The starting design is a nanobody that sits against a largely helical face of its target, an anti-sigma factor antagonist from Streptosporangiaceae. All structures and outcomes described here are computed predictions, untested by experiment.

Target sequence: MTTPLEISVSEHKTVTVITLAGELDIATGDMVRSVVKELVGEGRTRVVIDASPLRFCDASGLEALLDSRAYILSVGGSLRLAGVHGVLALVLDVTGLRDLFVINKTPAESVTALSVTRQLSVV

Starting nanobody: QLQLVESGGGLVQAGGSLRLSCTASGSASLMGWFRQGPGKEREFVALISVRRGNTFYADSVKGRFTISRDNAKNTLYLQMNSLKSEDTAVYYCAAILLGGPPKVVWGKGTRVTVSS

Structure prediction before any mutation:
């Protein structure tokens, strides 16, 4: 039996990648919200959502992404989207909400950006 | 045929407050406010999830503006406090429609002018 959305989670050092394969809509949006809530509860707050295998997204799907963003940011975390294309890109463009998200072309770019490398002080 | 009617714009002095209202003739999954200042592109201000009640704000207004909704009246509000001259703009109510191709319905806008 195949669900309309398959979510996989992988770790890359301190960065967690959530990969969305299939359809993100009113029927599946809560799956994403639940995964994000679980990750935050485990202290995993540097998150990349990889939409590369996402085949469909509507306004309800966008709401799930916005809710997930708001929750992660509320605890001082960071969220990036990667692999934004097709219907998700159209939804973000039509709604005028693209600029609410930090977007990288690939999940690898997002992971690199969220991997903290800082010189605390050179003085 | 979703229609949005804004009200509450006006002239206010810096540091003052103003409340915008938007009455919707139907439902949408996300509703919010955008604004367009003189010589600028329309920019996001605030958004509310109609069913879940979660709110989202542009960094420039966070802590000063509050979006809320009265479900019984199907009315969206934007409470604007500690207004600055940079907040001068035409404010547009917007609804993102649930289902079908993604679509945004815009109101005609209400002007807010913040004088120093």
């Amino acid at each position: 039996m195949t669900t309309p959305l398959e979510i996989s989670v992988s770790e890359h050092k301190t960065v967690t990648v959530i990969t969305l394969a299939g359809e993100l809509d009113i029927a599946t949006g809560d799956m994403v919200r639940s995964v994000v809530k679980e990750l935050v509860g485990e202290g995993r707050t540097r998150v990349v959502i990889d939409a590369s295998p996402l085949r469909f997204c509507d306004a309800s799907g966008l709401e799930a992404l916005l809710d997930s963003r708001a929750y992660i940011l509320s605890v001082g975390g960071s969220l990036r989207l990667a692999g934004v294309h097709g219907v998700l890109a159209l939804v973000l463009d039509v709604t005028g909400l693209r600029d609410l998200f930090v977007i990288n072309k690939t999940p690898a770019e997002s992971v690199t950006a969220l991997s903290v490398t800082r010189q605390l002080s050179v003085v | 045929q979703l229609q949005l009617v804004e009200s509450g714009g006006g002239l206010v002095q810096a540091g003052g407050s103003l409340r915008l209202s938007c009455t919707a003739s139907g439902s949408a999954s996300l509703m919010g406010w955008f604004r367009q200042g003189p010589g600028k592109e329309r920019e996001f201000v605030a958004l509310i999830s109609v069913r879940r009640g979660n709110t989202f704000y542009a960094d420039s207004v966070k802590g000063r503006f509050t979006i809320s909704r009265d479900n019984a009246k199907n009315t969206l509000y934007l409470q604007m406090n500690s207004l600055k001259s940079e907040d001068t703009a035409v404010y547009y109510c917007a609804a993102i429609l649930l289902g079908g191709p993604p679509k945004v319905v815009w109101g005609k806008g209400t002007r807010v002018t913040v004088s120093s």

Residues are numbered sequentially along each chain, without an antibody numbering scheme. The binder's Phe34, Phe44, Ile96, Pro102 and Val104 cover a mostly nonpolar target patch formed by Val91, Val94, Thr95, Leu97 and Leu100. Binder Phe56 lies on the helix bearing target Leu66 and Ala70, while binder Ser49, Arg52 and Asn54 meet the target's acidic Glu63, Asp30 and Asp67, respectively. Each round makes substitutions in the parent, the best binder so far.

## Round 1: positions 103 and 104

Aspartate goes in place of Lys103, which grazes target Val94, and leucine in place of Val104, which rests on Val94 and Thr95. Predicted binding is reduced, and the parent stays. The variant cannot be placed reliably, so contacts do not show whether the reversed charge or the longer side chain is responsible.

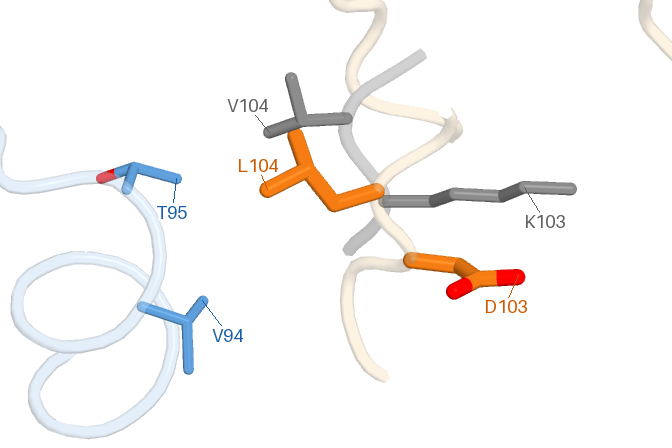
Leucine in place of Val104 and aspartate in place of Lys103, with old side chains gray, new ones orange, and target Val94 and Thr95 blue. Each close-up shows one of several predicted models, with close polar atoms joined by dashes; the text follows the consensus of the predictions, so the two can differ.

## Round 2: positions 30 and 56

This variant has tyrosine in place of Leu30, which lies against target Glu63, and isoleucine in place of Phe56, which covers Leu66, Asp67 and Ala70. Predicted affinity falls sharply, and no dependable complex emerges. Crowding at position 30 or loss of the flat ring at 56 could be the cause.

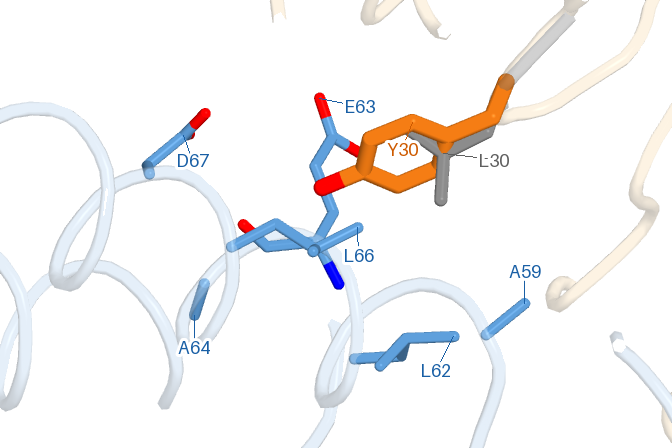
Tyrosine in place of Leu30, overlaid on the parent's pose near target Leu62, Glu63 and Leu66.

## Round 3: positions 47 and 102

Phenylalanine stands in place of Leu47, which brushes target Leu66 and Leu97, and isoleucine in place of Pro102, which touches Val91. The variant is far inferior by the score. Its placement is uncertain, and this round alone cannot separate the two substitutions.

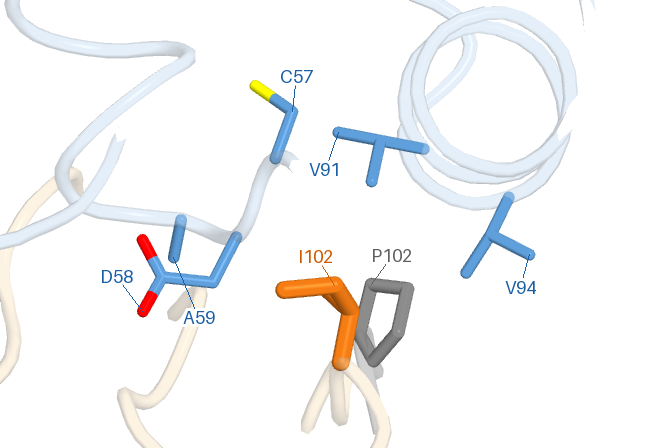
Isoleucine in place of Pro102, near target Ala59, Val91 and Val94.

## Round 4: positions 51 and 103

Leucine in place of Arg51 and methionine in place of Lys103 remove two charged residues that only skim target Ile26 and Val94, respectively. Predicted binding is essentially unchanged, and the parent is kept. Leu51 finds no consistent partner and Met103 still skims Val94, suggesting that neither charge matters much in this parent.

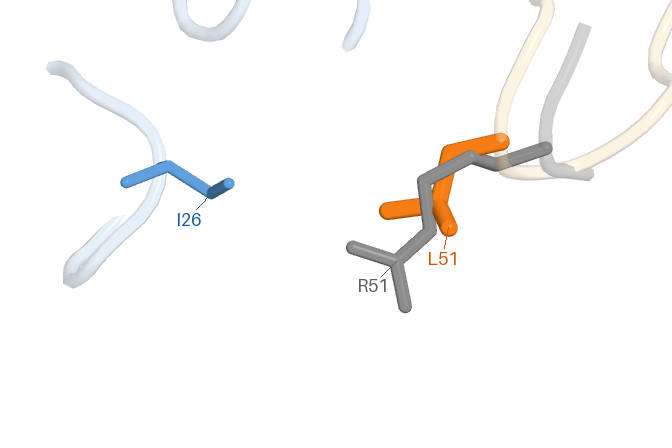
Leucine in place of Arg51, beside target Ile26.

## Round 5: positions 98 and 102

Alanine goes in place of Leu98, which lightly touches target Ala59 and Ser60, and isoleucine in place of Pro102, which rests on Val91. Predicted binding is greatly improved, and the variant becomes the parent.

Ala98 makes no lasting contact, but Ile102 spans target Ala59, Val91, Val94 and Thr95, and binder Leu30 now reaches target Leu62. The branched hydrocarbon probably fills this nonpolar surface better than proline's compact ring. By inference, Phe47 is the likelier liability in round 3.

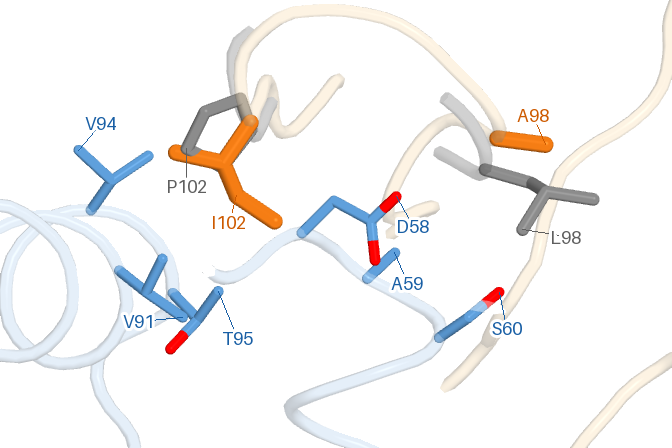
Isoleucine in place of Pro102 and alanine in place of Leu98, with target Ala59, Ser60, Val91, Val94 and Thr95.

## Round 6: positions 56 and 96

The substitutions are glycine in place of Phe56, which covers target Leu66, Asp67 and Ala70, and glutamine in place of Ile96, which meets Ala59 and Thr95. Predicted affinity falls steeply. No reliable arrangement is found, plausibly because both changes remove hydrophobic surface.

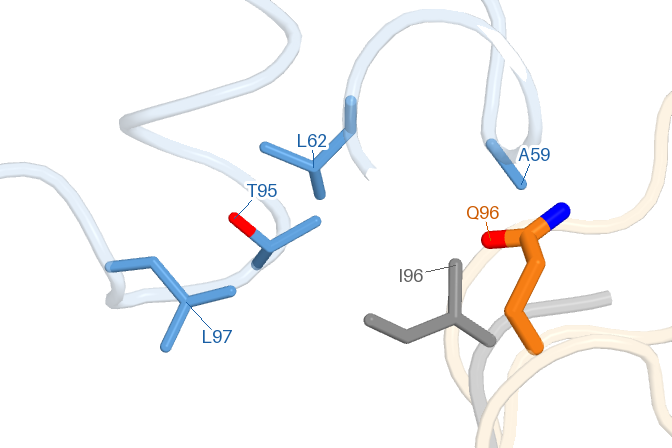
Glutamine in place of Ile96, overlaid on the parent's pose near target Ala59, Leu62, Thr95 and Leu97.

## Round 7: positions 50 and 102

Tryptophan goes in place of Val50, which has no regular target partner, and proline in place of Ile102, which bridges target Ala59, Val91, Val94 and Thr95. Predicted binding is much reduced. Trp50 also lacks a partner, while Pro102 meets target Asp58, Val87 and Val91. Losing the bridge is the likely cost, in agreement with round 5.

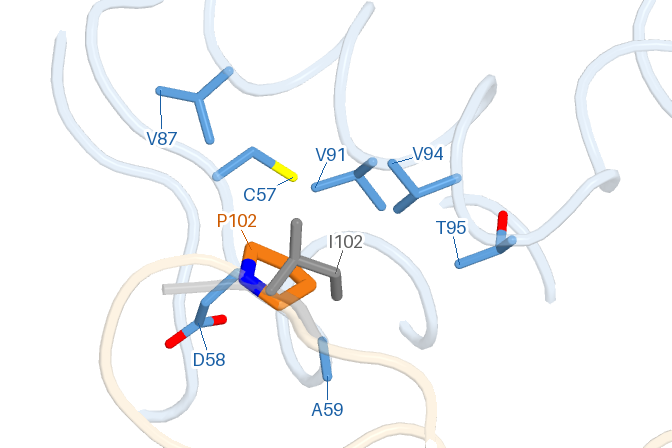
Proline in place of Ile102, among target Asp58, Ala59, Val87, Val91, Val94 and Thr95.

## Round 8: positions 52 and 56

Serine stands in place of Arg52, which forms salt bridges with target Asp30, Glu63 and Asp67 but lies near the like-charged Arg33. Tyrosine stands in place of Phe56, which covers target Leu66, Asp67 and Ala70. By the score, the result is far inferior.

Ser52 only grazes target Glu63, which now pairs with binder Arg51. Tyr56 keeps target Leu66 and hydrogen-bonds to Asp67 but leaves Ala70. Either the lost salt bridges or the altered ring packing may be responsible.

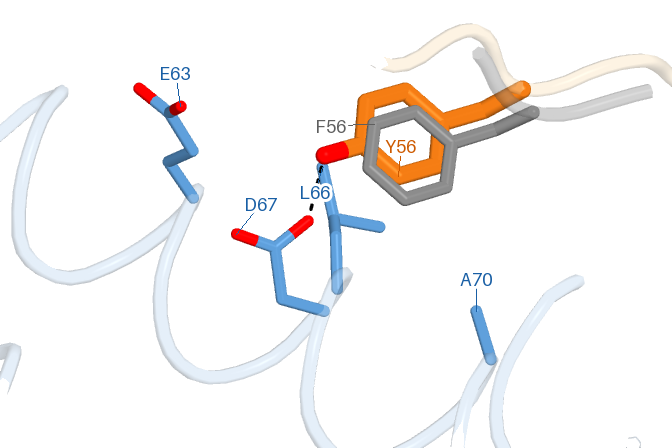
Tyrosine in place of Phe56, with target Glu63, Leu66, Asp67 and Ala70.

## Round 9: positions 56 and 96

Leucine in place of Phe56 shrinks the side chain over target Leu66, Asp67 and Ala70, and alanine in place of Ile96 shrinks the one against Ala59 and Thr95. Predicted affinity falls a long way. There is no trustworthy pose to inspect, though both smaller residues might leave gaps.

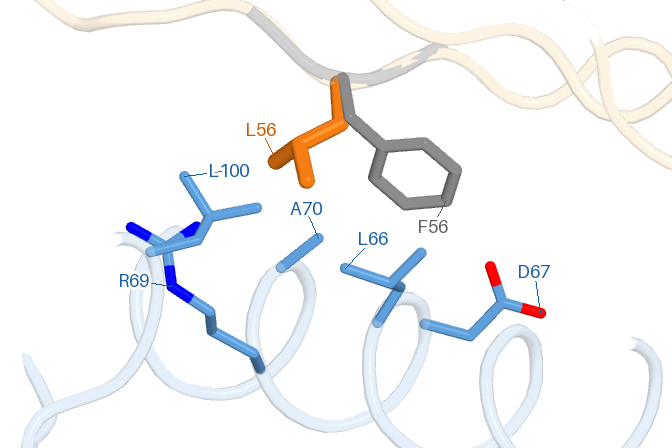
Leucine in place of Phe56, overlaid on the parent's pose near target Leu66, Ala70 and Leu100.

## Round 10: positions 29 and 52

Leucine goes in place of Ser29, which brushes target Ala59, Ser60 and Glu63. Glycine goes in place of Arg52, which pairs with target Asp30, Glu63 and Asp67 beside Arg33. Predicted affinity rises, and both substitutions are carried forward.

Leu29 packs against the residues that serine only brushed, while Gly52 scarcely meets the target. Binder Leu30 gains target Leu66, binder Leu47 takes over from Phe34 on target Leu97, and binder Ser49 moves its hydrogen bond from Glu63 to Asp67. Added packing and relief of repulsion from Arg33 may together outweigh the lost salt bridges.

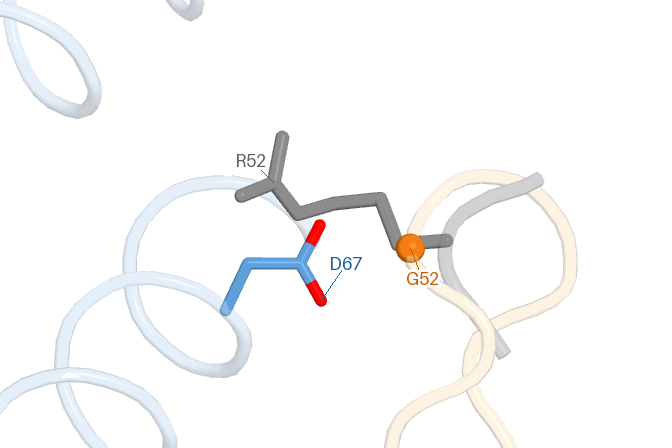
Glycine in place of Arg52 near target Asp67, with the old binder overlaid on the new pose.

## Round 11: positions 30 and 49

The variant carries phenylalanine in place of Leu30, which nestles against target Leu62, Glu63 and Leu66, and arginine in place of Ser49, which hydrogen-bonds to Asp67. Predicted binding is strongly reduced, with no settled pose. Although arginine complements the nearby acids in charge, either new side chain may be too large.

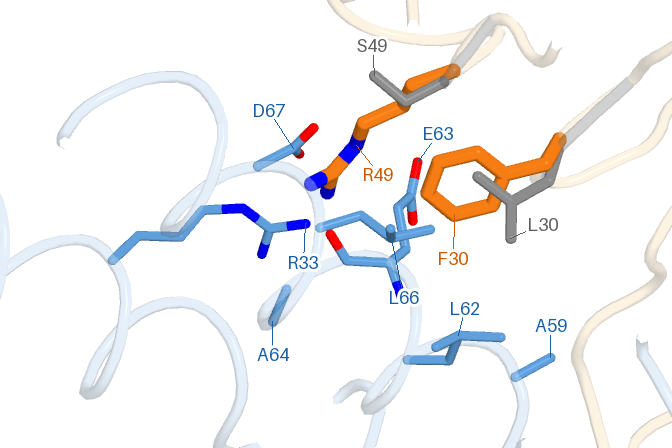
Phenylalanine in place of Leu30 and arginine in place of Ser49, overlaid on the parent's pose near target Leu62, Glu63, Leu66 and Asp67.

## Round 12: positions 56 and 97

Tyrosine goes in place of Phe56, now on target Leu66, Ala70 and Leu100, and proline in place of the binder's Leu97, which grazes target Ala59. The pair is far inferior by the score and gives no convincing complex. A hydroxyl may be costly on this nonpolar surface, or proline may distort the binder's loop.

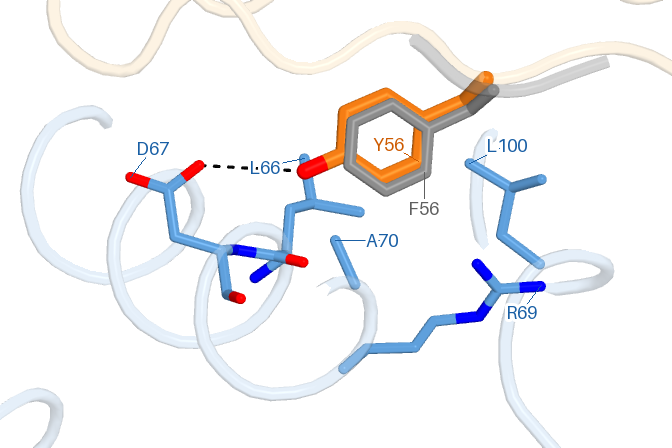
Tyrosine in place of Phe56, near target Leu66, Ala70 and Leu100.

## Round 13: positions 29 and 56

Valine stands in place of Leu29, which lies on target Ala59, Ser60 and Glu63, and leucine in place of Phe56, which lies on Leu66, Ala70 and Leu100. Predicted affinity falls heavily. The binding geometry is unresolved, but the result fits a need for leucine's reach, phenylalanine's ring or both.

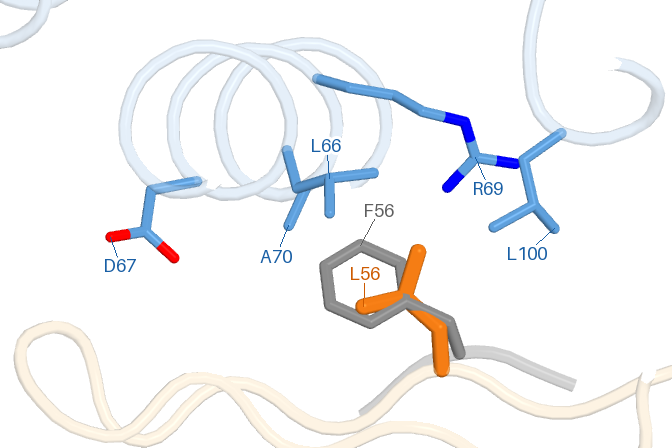
Leucine in place of Phe56, beside target Leu66, Ala70 and Leu100.

## Round 14: positions 52 and 104

Tyrosine goes in place of Gly52, which skims target Glu63 and Asp67, and phenylalanine in place of Val104, which touches Thr95. Predicted binding is greatly reduced.

Tyr52 hydrogen-bonds to target Asp30 and lies against Arg33, Glu63 and Asp67, and Phe104 keeps Thr95. However, binder Leu30 and Ile96 lose target Leu62 and Thr95, respectively, and binder Arg51 loses a backbone hydrogen bond to Glu63. The rings seem to make their contacts at the expense of others.

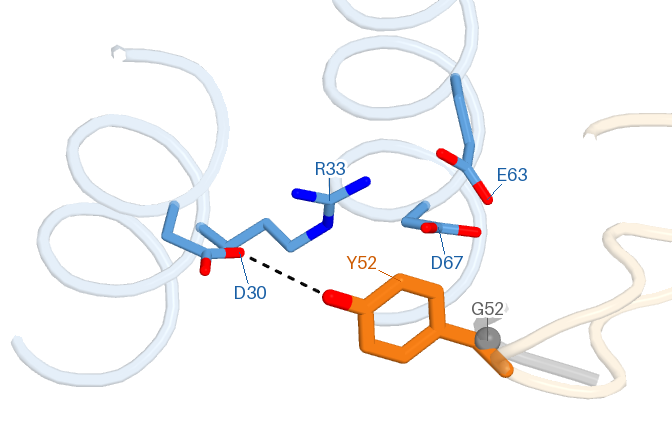
Tyrosine in place of Gly52, among target Asp30, Arg33, Glu63 and Asp67.

## Round 15: positions 50 and 52

Leucine stands in place of Val50, which grazes target Glu63, and serine in place of Gly52, which grazes Glu63 and Asp67. The variant is superior by the score and becomes the parent.

Ser52 hydrogen-bonds to target Asp67, while Leu50 has no stable contact. Binder Ser49 switches back to Glu63, and Arg51 trades its backbone bond there for packing. A small hydrogen-bond donor probably suits this acidic spot, though an indirect effect of Leu50 remains possible.

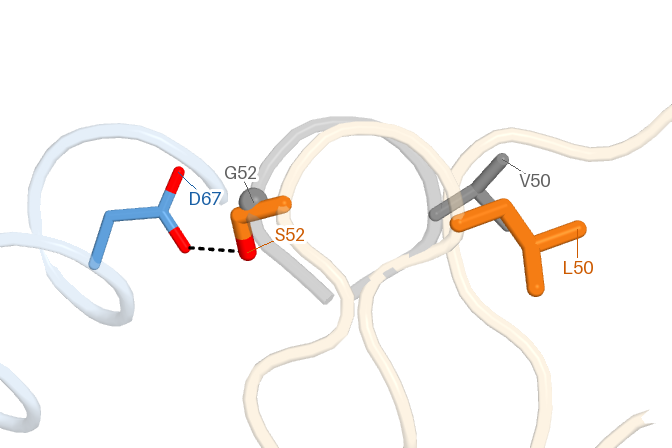
Serine in place of Gly52 and leucine in place of Val50, with target Asp67.

## Round 16: positions 54 and 102

Tyrosine goes in place of Asn54, which hydrogen-bonds to target Asp67 and touches Ala70, and valine in place of Ile102, which spans Ala59, Val91, Val94 and Thr95. Predicted binding is about unchanged, so the parent stays. Tyr54 rests on target Asp67, Ala70 and Tyr71, and Val102 on Asp58, Ala59 and Val91. Both may be tolerated, or a gain may offset a loss.

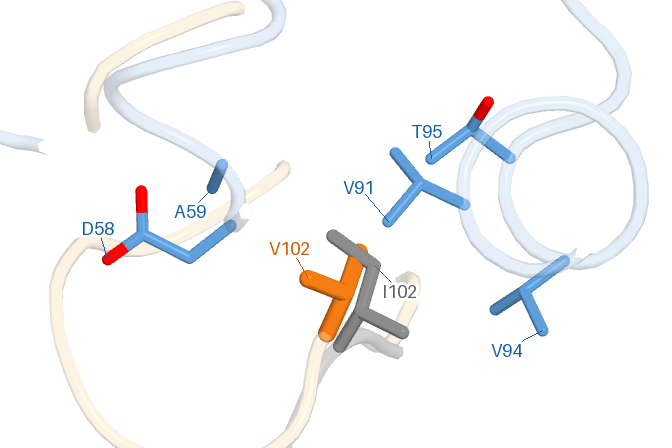
Valine in place of Ile102, with target Asp58, Ala59, Val91, Val94 and Thr95.

## Round 17: positions 52 and 54

Lysine in place of Ser52 and valine in place of Asn54 alter two hydrogen-bond partners of target Asp67, the latter also touching Ala70. Predicted affinity falls sharply. Lys52 forms a salt bridge with Asp67 but approaches target Arg33, Val54 makes only glancing contact, and binder Arg51 loses its hold on Asp30 and Glu63. Repulsion and lost interactions probably outweigh the new ion pair.

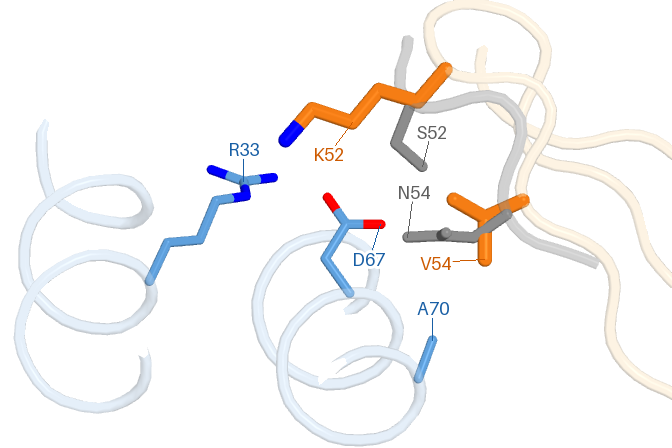
Valine in place of Asn54 and lysine in place of Ser52, near target Arg33, Asp67 and Ala70.

## Round 18: positions 29 and 49

Phenylalanine goes in place of Leu29, which rests on target Ala59 and Glu63, and arginine in place of Ser49, which hydrogen-bonds to Glu63. The variant is far inferior by the score and cannot be positioned with confidence. Arg49 is shared with round 11, which hints at crowding there without isolating it.

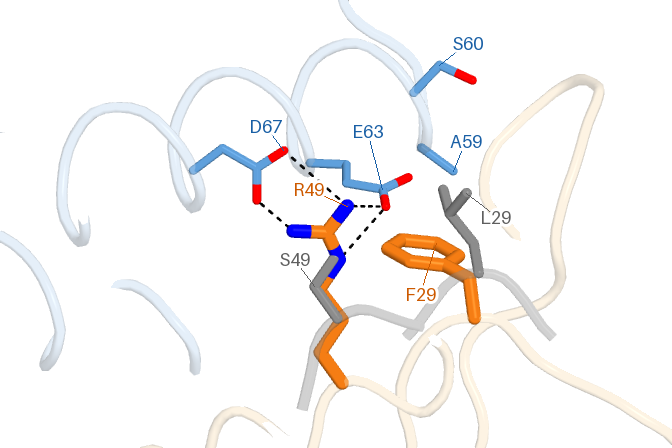
Phenylalanine in place of Leu29 and arginine in place of Ser49, near target Ala59, Ser60, Glu63 and Asp67.

## Round 19: positions 52 and 56

Tyrosine stands in place of Ser52, which hydrogen-bonds to target Asp67, and tryptophan in place of Phe56, which covers Leu66, Ala70 and Leu100. Predicted binding is much reduced. Tyr52 lies on target Glu63 without the bond to Asp67. Trp56 touches target Leu66 and hydrogen-bonds to its backbone but gives up Ala70 and Leu100. Both rings may be too large to seat well.

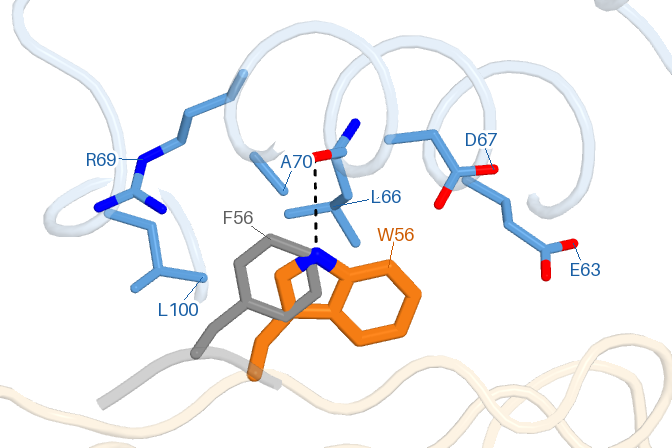
Tryptophan in place of Phe56, with target Leu66, Ala70 and Leu100.

## What the predictions favor

The best design overall comes from round 15 and is far superior to the start by the score. It carries the new residues Leu29, Leu50, Ser52, Ala98 and Ile102.

Final nanobody: QLQLVESGGGLVQAGGSLRLSCTASGSALLMGWFRQGPGKEREFVALISLRSGNTFYADSVKGRFTISRDNAKNTLYLQMNSLKSEDTAVYYCAAILAGGPIKVVWGKGTRVTVSS

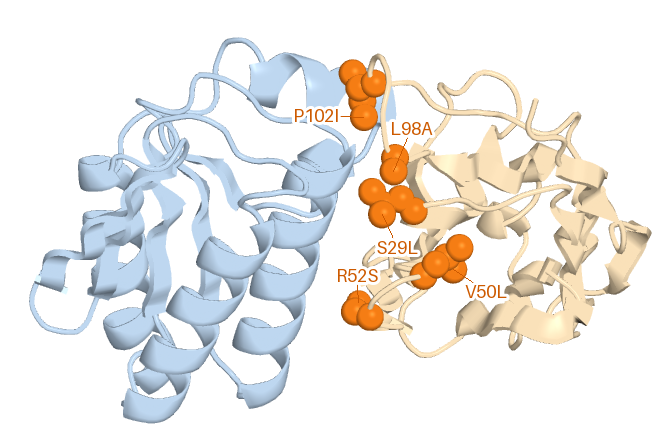
The whole final complex, with the target pale blue, the binder pale orange and the side chains that differ from the start as orange spheres.

The predictions favor closely fitted hydrophobic cover. A branched aliphatic residue at binder position 102 links target Ala59 with Val91 and, as isoleucine, with Val94 and Thr95. Binder Ile96 and Val104 also meet Thr95, Phe44 and Leu47 cover target Leu97, and leucines at 29 and 30 lie along target Ala59, Glu63 and Leu66. Phenylalanine appears best at 56, over target Leu66, Ala70 and Leu100: every replacement comes with a large predicted loss, though always alongside another substitution.

At the target's acidic Glu63 and Asp67, the predictions favor small, neutral hydrogen-bond donors such as binder Ser49, Ser52 and Asn54, with Arg51 reaching target Asp30. As far as paired substitutions can show, they argue against arginine at 49, bulky or positive residues at 52 near target Arg33, smaller or polar residues at 96, and aromatic rings at 29, 30, 47 and 104.